# Interface changes in a nanobody against a DUF59 protein

The target was a DUF59 domain-containing protein from Alphaproteobacteria.

Target sequence: MGSIVDPALRLSAQRALLGAIYPNFRAIKVTANGSQIVLTVICEAAPDETEIDAVSAAAAEIVADFPHASISEQVIVINGPLPVEDALVAGWVFQRAE

Starting nanobody, numbered sequentially along the chain: EVQLLESGGGEVQPGGSLRLSCAASGFTISTHEMSWYRQAPGKQREWVSVIFSDGTTKYAESVKGRFTISRDNAKNTLYLQMSSLRAEDTAVYYCVRSFWVNIGGVYTPQRYWGQGTLVTVKP

Predicted starting complex, target first:
């Protein structure tokens, strides 16, 4: 990717994640390609139903701010090191202190 | 087999009210994320509202204060109470069941859609 993620999308995600970040969440990013938004949550262990519901709620709140967009959400379990990336280009909105 | 049967659509004047119903079979609605989506002519489907298994609800900004999602677990039925209807609410409304799958450590939602019910708000 080479471009900076839209500030409006970052702010929408920031609002949507208030009260929705659980200790199992290692990192969260939001990106867009045209009208398709992708919300990615990285966990250290398999998410439980409460954590899954939080991701679903956040995705719904984000896409509601962009009426001509669609959203795909996913949760990925990663135990090892996370990639070192430029936060503005990669779309990171949350990284847990390790 | 899973079925979602929407009803309650029709024609209504601006400012009017309708209650949409979605009779579910093949699963228990109280254990799933249940949503309403709508699609106006010539537009993409848009999310309207969700109720989670724990009873938490969320709404799109365009319908907050006017629409209420609820469920009757004894009847296995999802509802959308719509009030203060506007011409822009004209759409086919869909009942949607969501559940999550895990494939190789990647969790993604799968969505099952009803057939839809048409709501027309006369100009």
């Amino acid at each position: 990717m080479g471009s900076i993620v839209d500030p409006a999308l970052r702010l929408s995600a920031q609002r949507a994640l208030l009260g929705a970040i659980y200790p199992n969440f290692r990192a969260i990013k939001v990106t867009a390609n045209g009208s398709q938004i992708v919300l990615t949550v990285i966990c250290e262990a398999a998410p439980d139903e409460t954590e899954i519901d939080a991701v679903s709620a956040a995705a719904a709140e984000i896409v509601a701010d962009f009426p001509h967009a669609s959203i795909s959400e996913q949760v990925i379990v990663i135990n090892g090191p996370l990639p070192v990336e430029d936060a503005l280009v990669a779309g990171w909105v949350f990284q847990r202190a390790e | 087999e899973v079925q979602l049967l929407e009803s309650g659509g029709g024609e209504v004047q601006p400012g009017g009210s309708l209650r949409l119903s979605c009779a579910a079979s093949g699963f228990t609605i109280s254990t799933h994320e249940m949503s309403w989506y709508r699609q106006a002519p010539g537009k993409q489907r848009e999310w309207v509202s969700v109720i989670f298994s724990d009873g938490t609800t969320k709404y799109a900004e365009s319908v907050k204060g006017r629409f209420t999602i609820s469920r009757d677990n004894a009847k296995n039925t999802l509802y959308l109470q719509m009030s203060s209807l506007r011409a822009e609410d004209t759409a086919v409304y869909y009942c949607v069941r969501s559940f999550w799958v895990n494939i190789g450590g990647v969790y993604t939602p799968q969505r099952y859609w009803g057939q839809g019910t048409l709501v027309t708000v006369k100009p």

Every structure and outcome described here was predicted by computation, not measured.

## CDR2 and CDR3 contacts

The first variant combined T31N and F52R. Binder T31 had no stable contact, while F52 lay against target helix residues S56 and A57. The pair was predicted to destabilize the complex greatly. No reliable binding geometry emerged, leaving the cause unresolved.

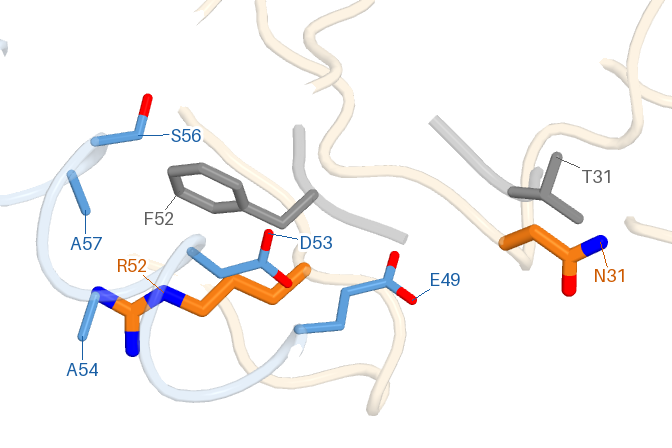
F52R and T31N near target D53, S56 and A57, with old side chains gray, new ones orange and target residues blue. These views use one predicted model apiece and draw its polar contacts as dashes; a bond that most other predictions lack is treated as absent in the text.

The next variant carried F52I, W100D, P109A and R111A. In CDR3, W100 had packed against target I52, E73 and V75, while P109 touched target E73 and R111 formed a salt bridge with it. Strong destabilization was predicted, and the nanobody could not be placed reliably. Lost nonpolar surface was a plausible cause.

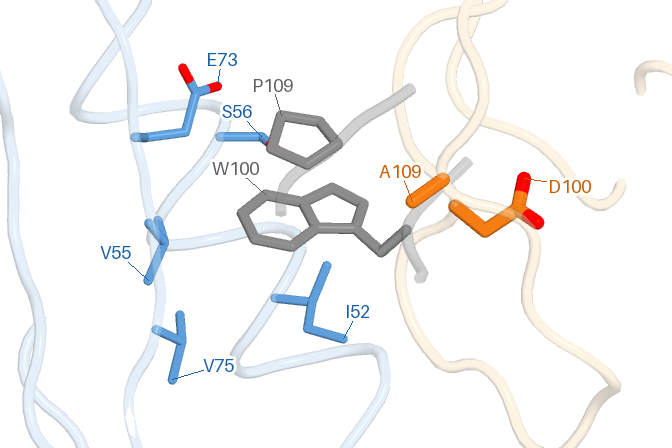
W100D and P109A, overlaid on the earlier pose, near target I52, E73 and V75.

F52R with R111Q replaced both the ring on the target helix and the partner of target E73. The modelled complex was much less stable than the starting one. Its geometry was too uncertain to show why.

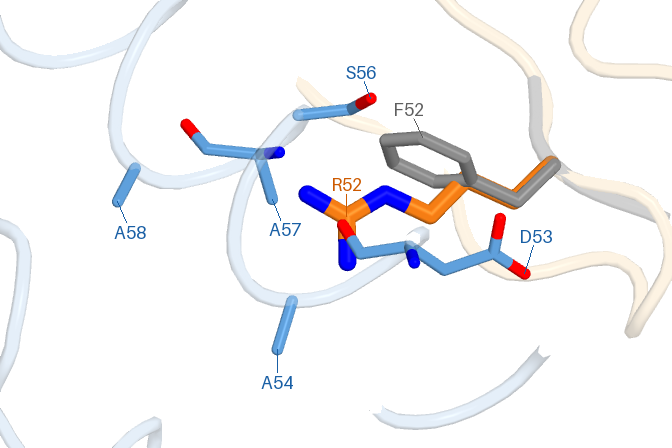
F52R, overlaid on the earlier pose, near target S56 and A57.

Another variant combined F52W, W100F, G105Y and Y107W. Binder G105 and Y107 had made backbone hydrogen bonds to target V77 and V75, respectively, and Y107 also rested on target A46 and P47. These changes were predicted to destabilize the complex severely. No dependable pose resulted, suggesting that aromatic character alone did not ensure a fit.

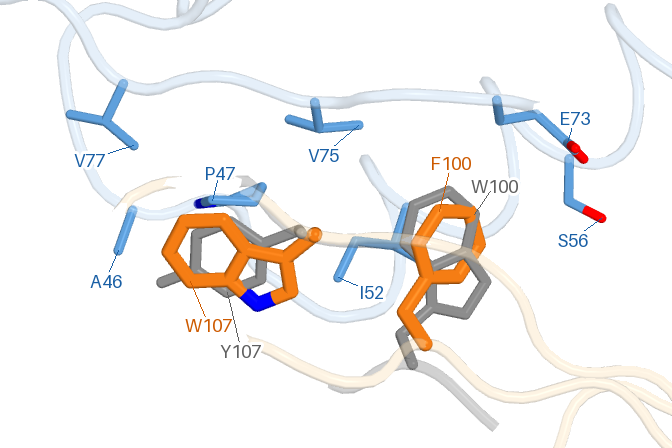
Y107W and W100F near target A46, P47, I52 and V75.

F52P and R111D were combined with S53G and T108I. Binder S53 had hydrogen-bonded to target E49, and T108 had touched target Q74. A large loss of stability was predicted, with no clear binding mode. Altered CDR2 backbone preferences or repulsion from target E73 may have contributed.

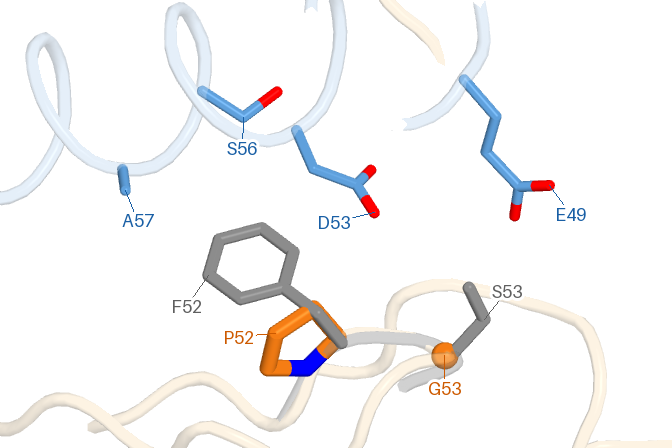
F52P and S53G, overlaid on the earlier pose, near target E49, S56 and A57.

F52L, S53P, D54S and K58F all lay in CDR2. Binder D54 had no lasting contact, whereas K58 touched target A57 and paired with target E61. This variant was predicted to stabilize the complex and became the current lead. F58 covered target A57, A60 and E61, L52 met target A57, and P53 and S54 grazed target D53. Binder E61 and T108 gained hydrogen bonds to the backbones of target A64 and E73, respectively. The ring probably suited the alanine-rich helix, and removing an acid near target D53 may also have helped.

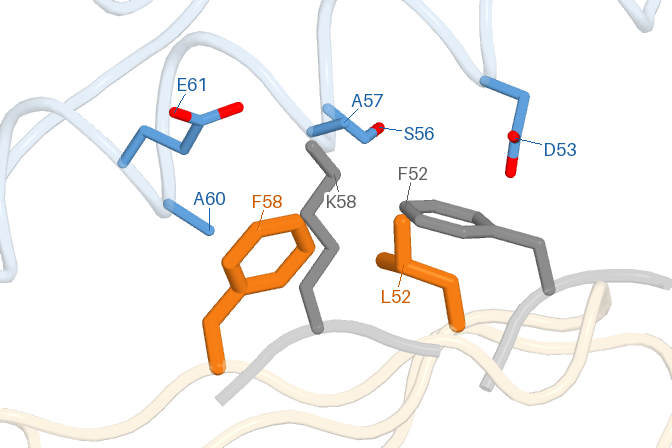
K58F and F52L near target A57, A60 and E61.

## Packing on the helix and strand

W100D and Y107I replaced the rings lying against target I52 and V55 and against target A46 and P47, respectively. Predicted stability fell sharply from that of the current lead, and no trustworthy pose remained. Smaller side chains probably could not cover these nonpolar patches.

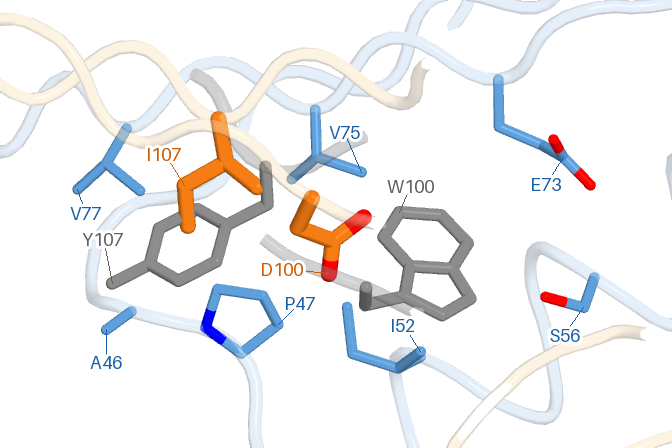
Y107I and W100D near target P47, I52 and V75.

L52G, F58Y, G105P and R111K altered the residues over target A57, a glycine skimming the target strand, and the partner of target E73. The variant was predicted to destabilize the complex greatly. Although P105 packed and hydrogen-bonded with target V77, G52 and K111 held no lasting contacts, and Y58 no longer covered target A60. The hydrogen bonds from binder E61 and T108 also disappeared, so the losses probably outweighed the gain.

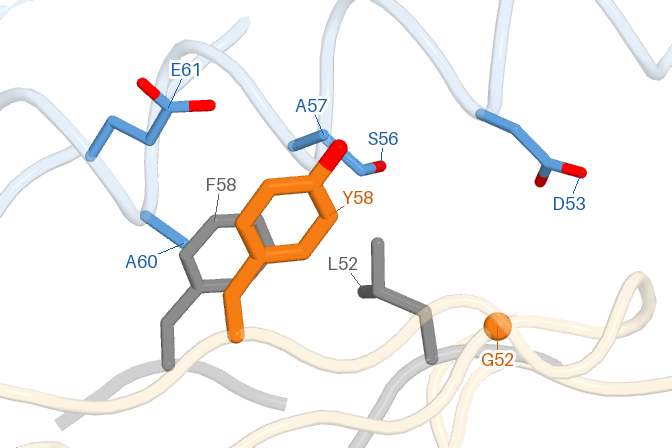
F58Y and L52G near target A57, A60 and E61.

F58G and Y107V removed the rings over target A60 and P47, respectively. Severe destabilization was predicted, and the arrangement of the complex became uncertain. Lost packing at either site could have been responsible.

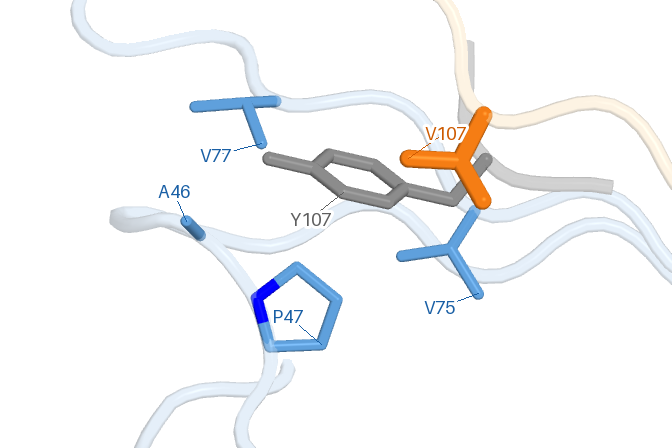
Y107V, overlaid on the earlier pose, near target A46, P47, V75 and V77.

F58H and V106F made the ring over target A60 more polar and enlarged the side chain on target I76. The computed complex was far less stable. With no reliable geometry, neither poorer helix packing nor crowding at the strand could be singled out.

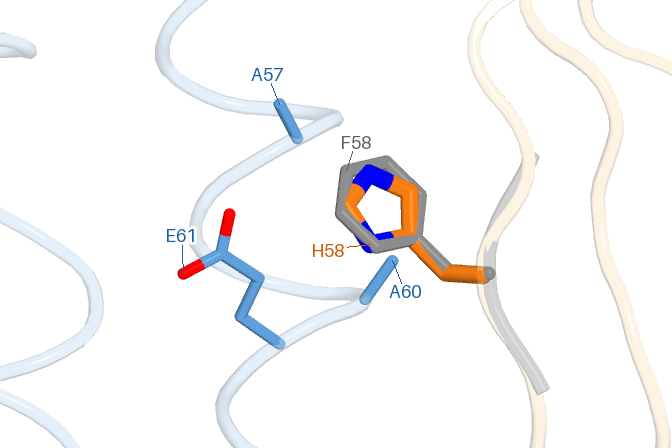
F58H near target A57, A60 and E61.

V50L and Y59F, at residues that grazed target A60 and A64, accompanied P109A and R111Q beside target E73. Together they were predicted to destabilize the complex. L50 and F59 remained peripheral, and A109 touched target E73 and bonded to its backbone. The likely costs were the lost salt bridge, the lost hydrogen bonds from binder E61 and T108, and the approach of binder E33 to the similarly charged target D53.

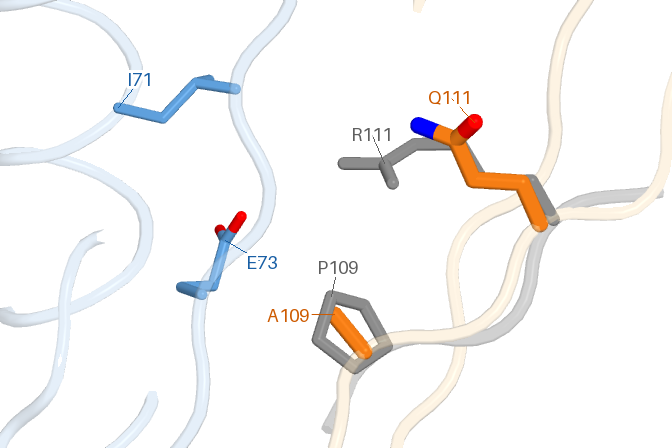
P109A and R111Q near target I71 and E73.

## Acidic target residues and their surroundings

T56R introduced a positive charge at a CDR2 position without a persistent contact. This single change was predicted to stabilize the complex and was carried into the current lead. R56 only brushed target D53, A57 and E61, but binder S54 gained a hydrogen bond to target D53. The arginine probably complemented the acidic helix face.

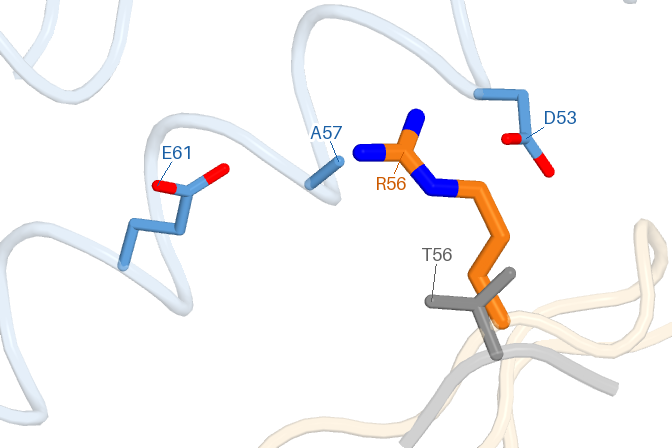
T56R near target D53, A57 and E61.

S54L and W100Y replaced the serine bonded to target D53 and the tryptophan on target I52, V55, E73 and V75. Predicted stability declined. L54 packed against target D53 without hydrogen bonding, while Y100 bonded to target S56 and E73 but left target V55 and V75. These losses apparently outweighed the gains, which included a salt bridge from R56 to target E61.

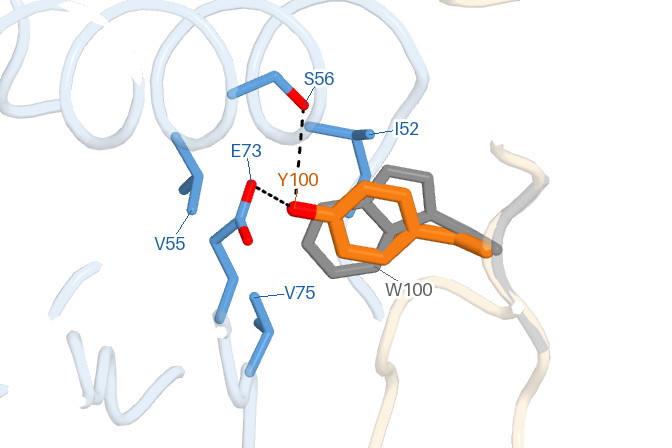
W100Y near target I52, V55, E73 and V75.

R111H alone replaced the arginine paired with target E73. Predicted stability was essentially unchanged, and the current lead was retained. H111 made no lasting contact, suggesting that this salt bridge contributed little.

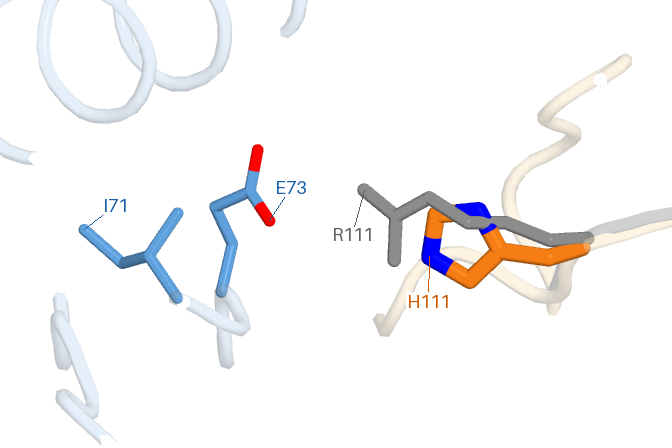
R111H near target I71 and E73.

E33P was paired with G105N. Binder E33, in CDR1, had hydrogen-bonded to target S56 while lying near the acidic target E73, and G105 had skimmed target V75 to V77. The pair was predicted to stabilize the complex and entered the current lead. N105 packed against target V77 and hydrogen-bonded to its backbone, although P33 only grazed target S56 and Y107 lost its packing on target V75. Firmer strand pairing, relief of charge repulsion or both could have explained the gain.

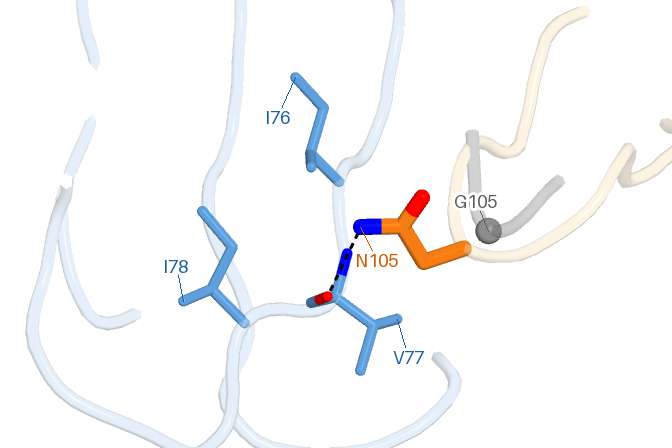
G105N near target I76, V77 and I78.

W100T and P109Y changed the tryptophan spanning target I52, S56, E73 and V75 and the proline on target E73. Destabilization was predicted. T100 scarcely reached target I52, while Y109 packed against target I52, V55 and E73 and formed hydrogen bonds to the target backbone. The tyrosine seemed to compensate only partly for the missing tryptophan.

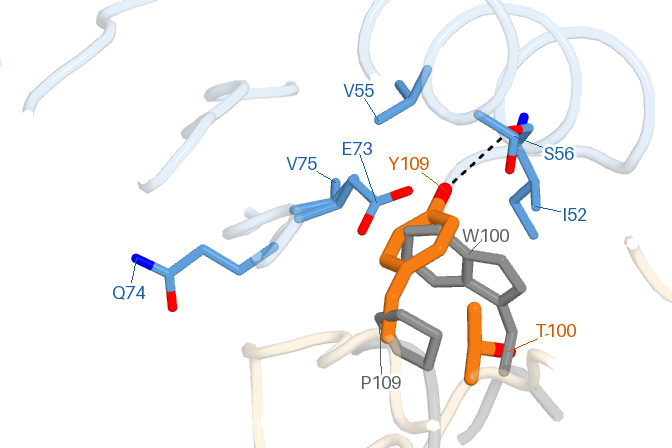
P109Y and W100T near target I52, V55, E73 and V75.

P53R, at a residue grazing target D53, was combined with W100Y. This variant was predicted to destabilize the complex greatly. R53 formed salt bridges with target E49 and D53, but binder L52 and S54 lost their contacts with target D53. Y100 touched target I52 and bonded to target E73, and Y107 regained packing on target V75. Disturbed CDR2 contacts and the smaller ring probably cost more than the charge pairs returned.

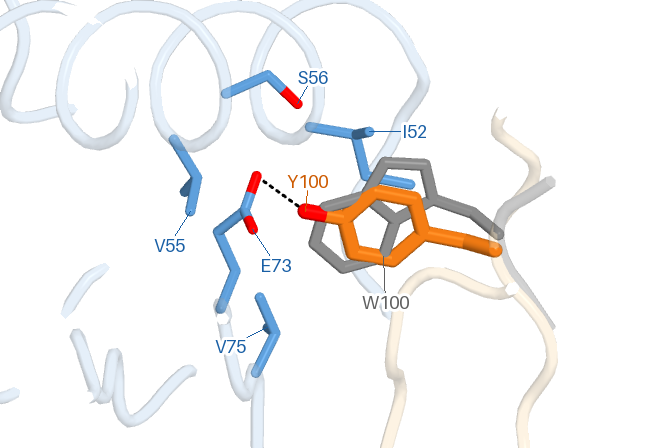
W100Y near target I52, S56, E73 and V75.

L52R and R56M replaced the leucine on target D53, S56 and A57 and the arginine that by then paired with target E61. A large drop in stability was predicted. R52 formed a salt bridge with target D53, but binder S54 lost its hydrogen bonds there, and M56 made no lasting contact. The new arginine may have competed with S54 while giving up helix packing.

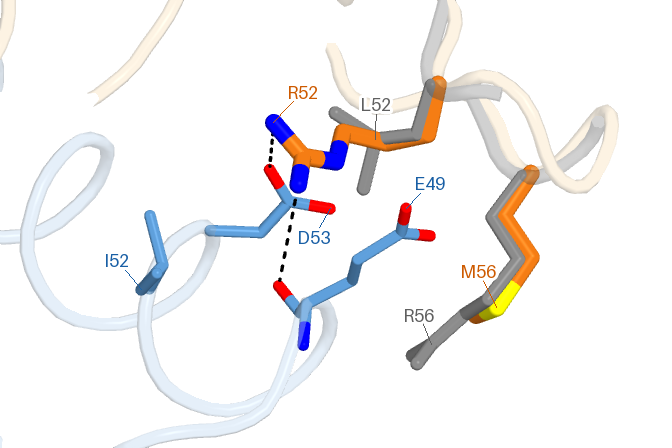
L52R and R56M near target E49, I52 and D53, with the earlier binder overlaid on the new pose.

Y59V shortened a side chain that only brushed target A64. It was predicted to leave stability about the same and was not retained. V59 made the same marginal contact, suggesting that the ring mattered little to the interface.

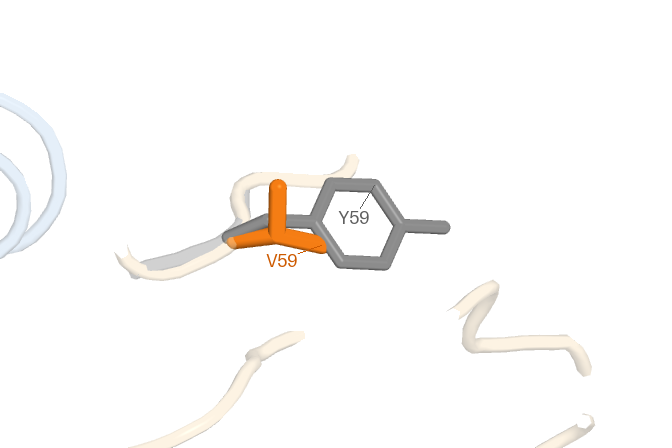
Y59V, with no target residue close enough to be drawn.

## The complete interface

The best design carried E33P, F52L, S53P, D54S, T56R, K58F and G105N. Its complex was predicted to be far more stable than the starting one, with a confidently modelled interface.

Final nanobody sequence: EVQLLESGGGEVQPGGSLRLSCAASGFTISTHPMSWYRQAPGKQREWVSVILPSGRTFYAESVKGRFTISRDNAKNTLYLQMSSLRAEDTAVYYCVRSFWVNIGNVYTPQRYWGQGTLVTVKP

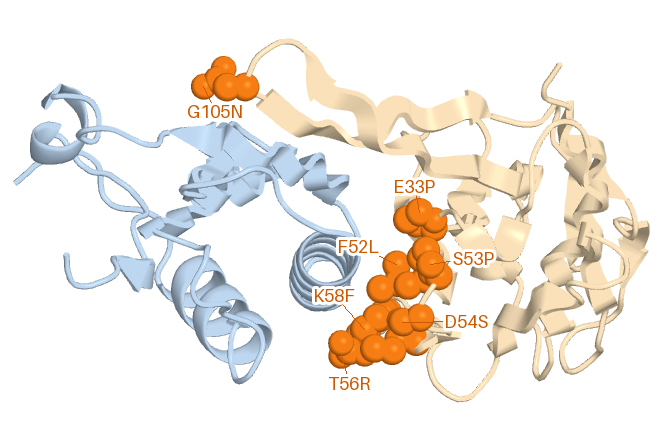
The final complex, with the target pale blue, the binder pale orange and side chains that differ from the start as orange spheres.

On the target helix, the predictions favored nonpolar cover: binder L52 over target D53, S56 and A57, F58 over target A57, A60 and E61, and framework W47 over target A60, V63 and A64. The neighboring acids were best served by a small hydrogen-bonding residue, binder S54, at target D53 and a positive one, binder R56, at target E61.

Along the target strand, the predictions favored tryptophan at binder position 100, bridging target I52 and V75, and tyrosine at 107, covering target A46, P47 and V77. The backbones of binder N105 and Y107 paired with this strand, supported by packing from V106, T108 and P109. Neutral residues at binder positions 33 and 54 accompanied gains, although neither was tested alone, while R111 and Y59 appeared replaceable.

The predictions disfavored variants that shrank W100, replaced Y107 or F58, or put arginine at binder position 52 or 53. Those changes always came with others, so their individual costs remained uncertain, but new salt bridges did not appear worth the loss of existing packing and hydrogen bonds.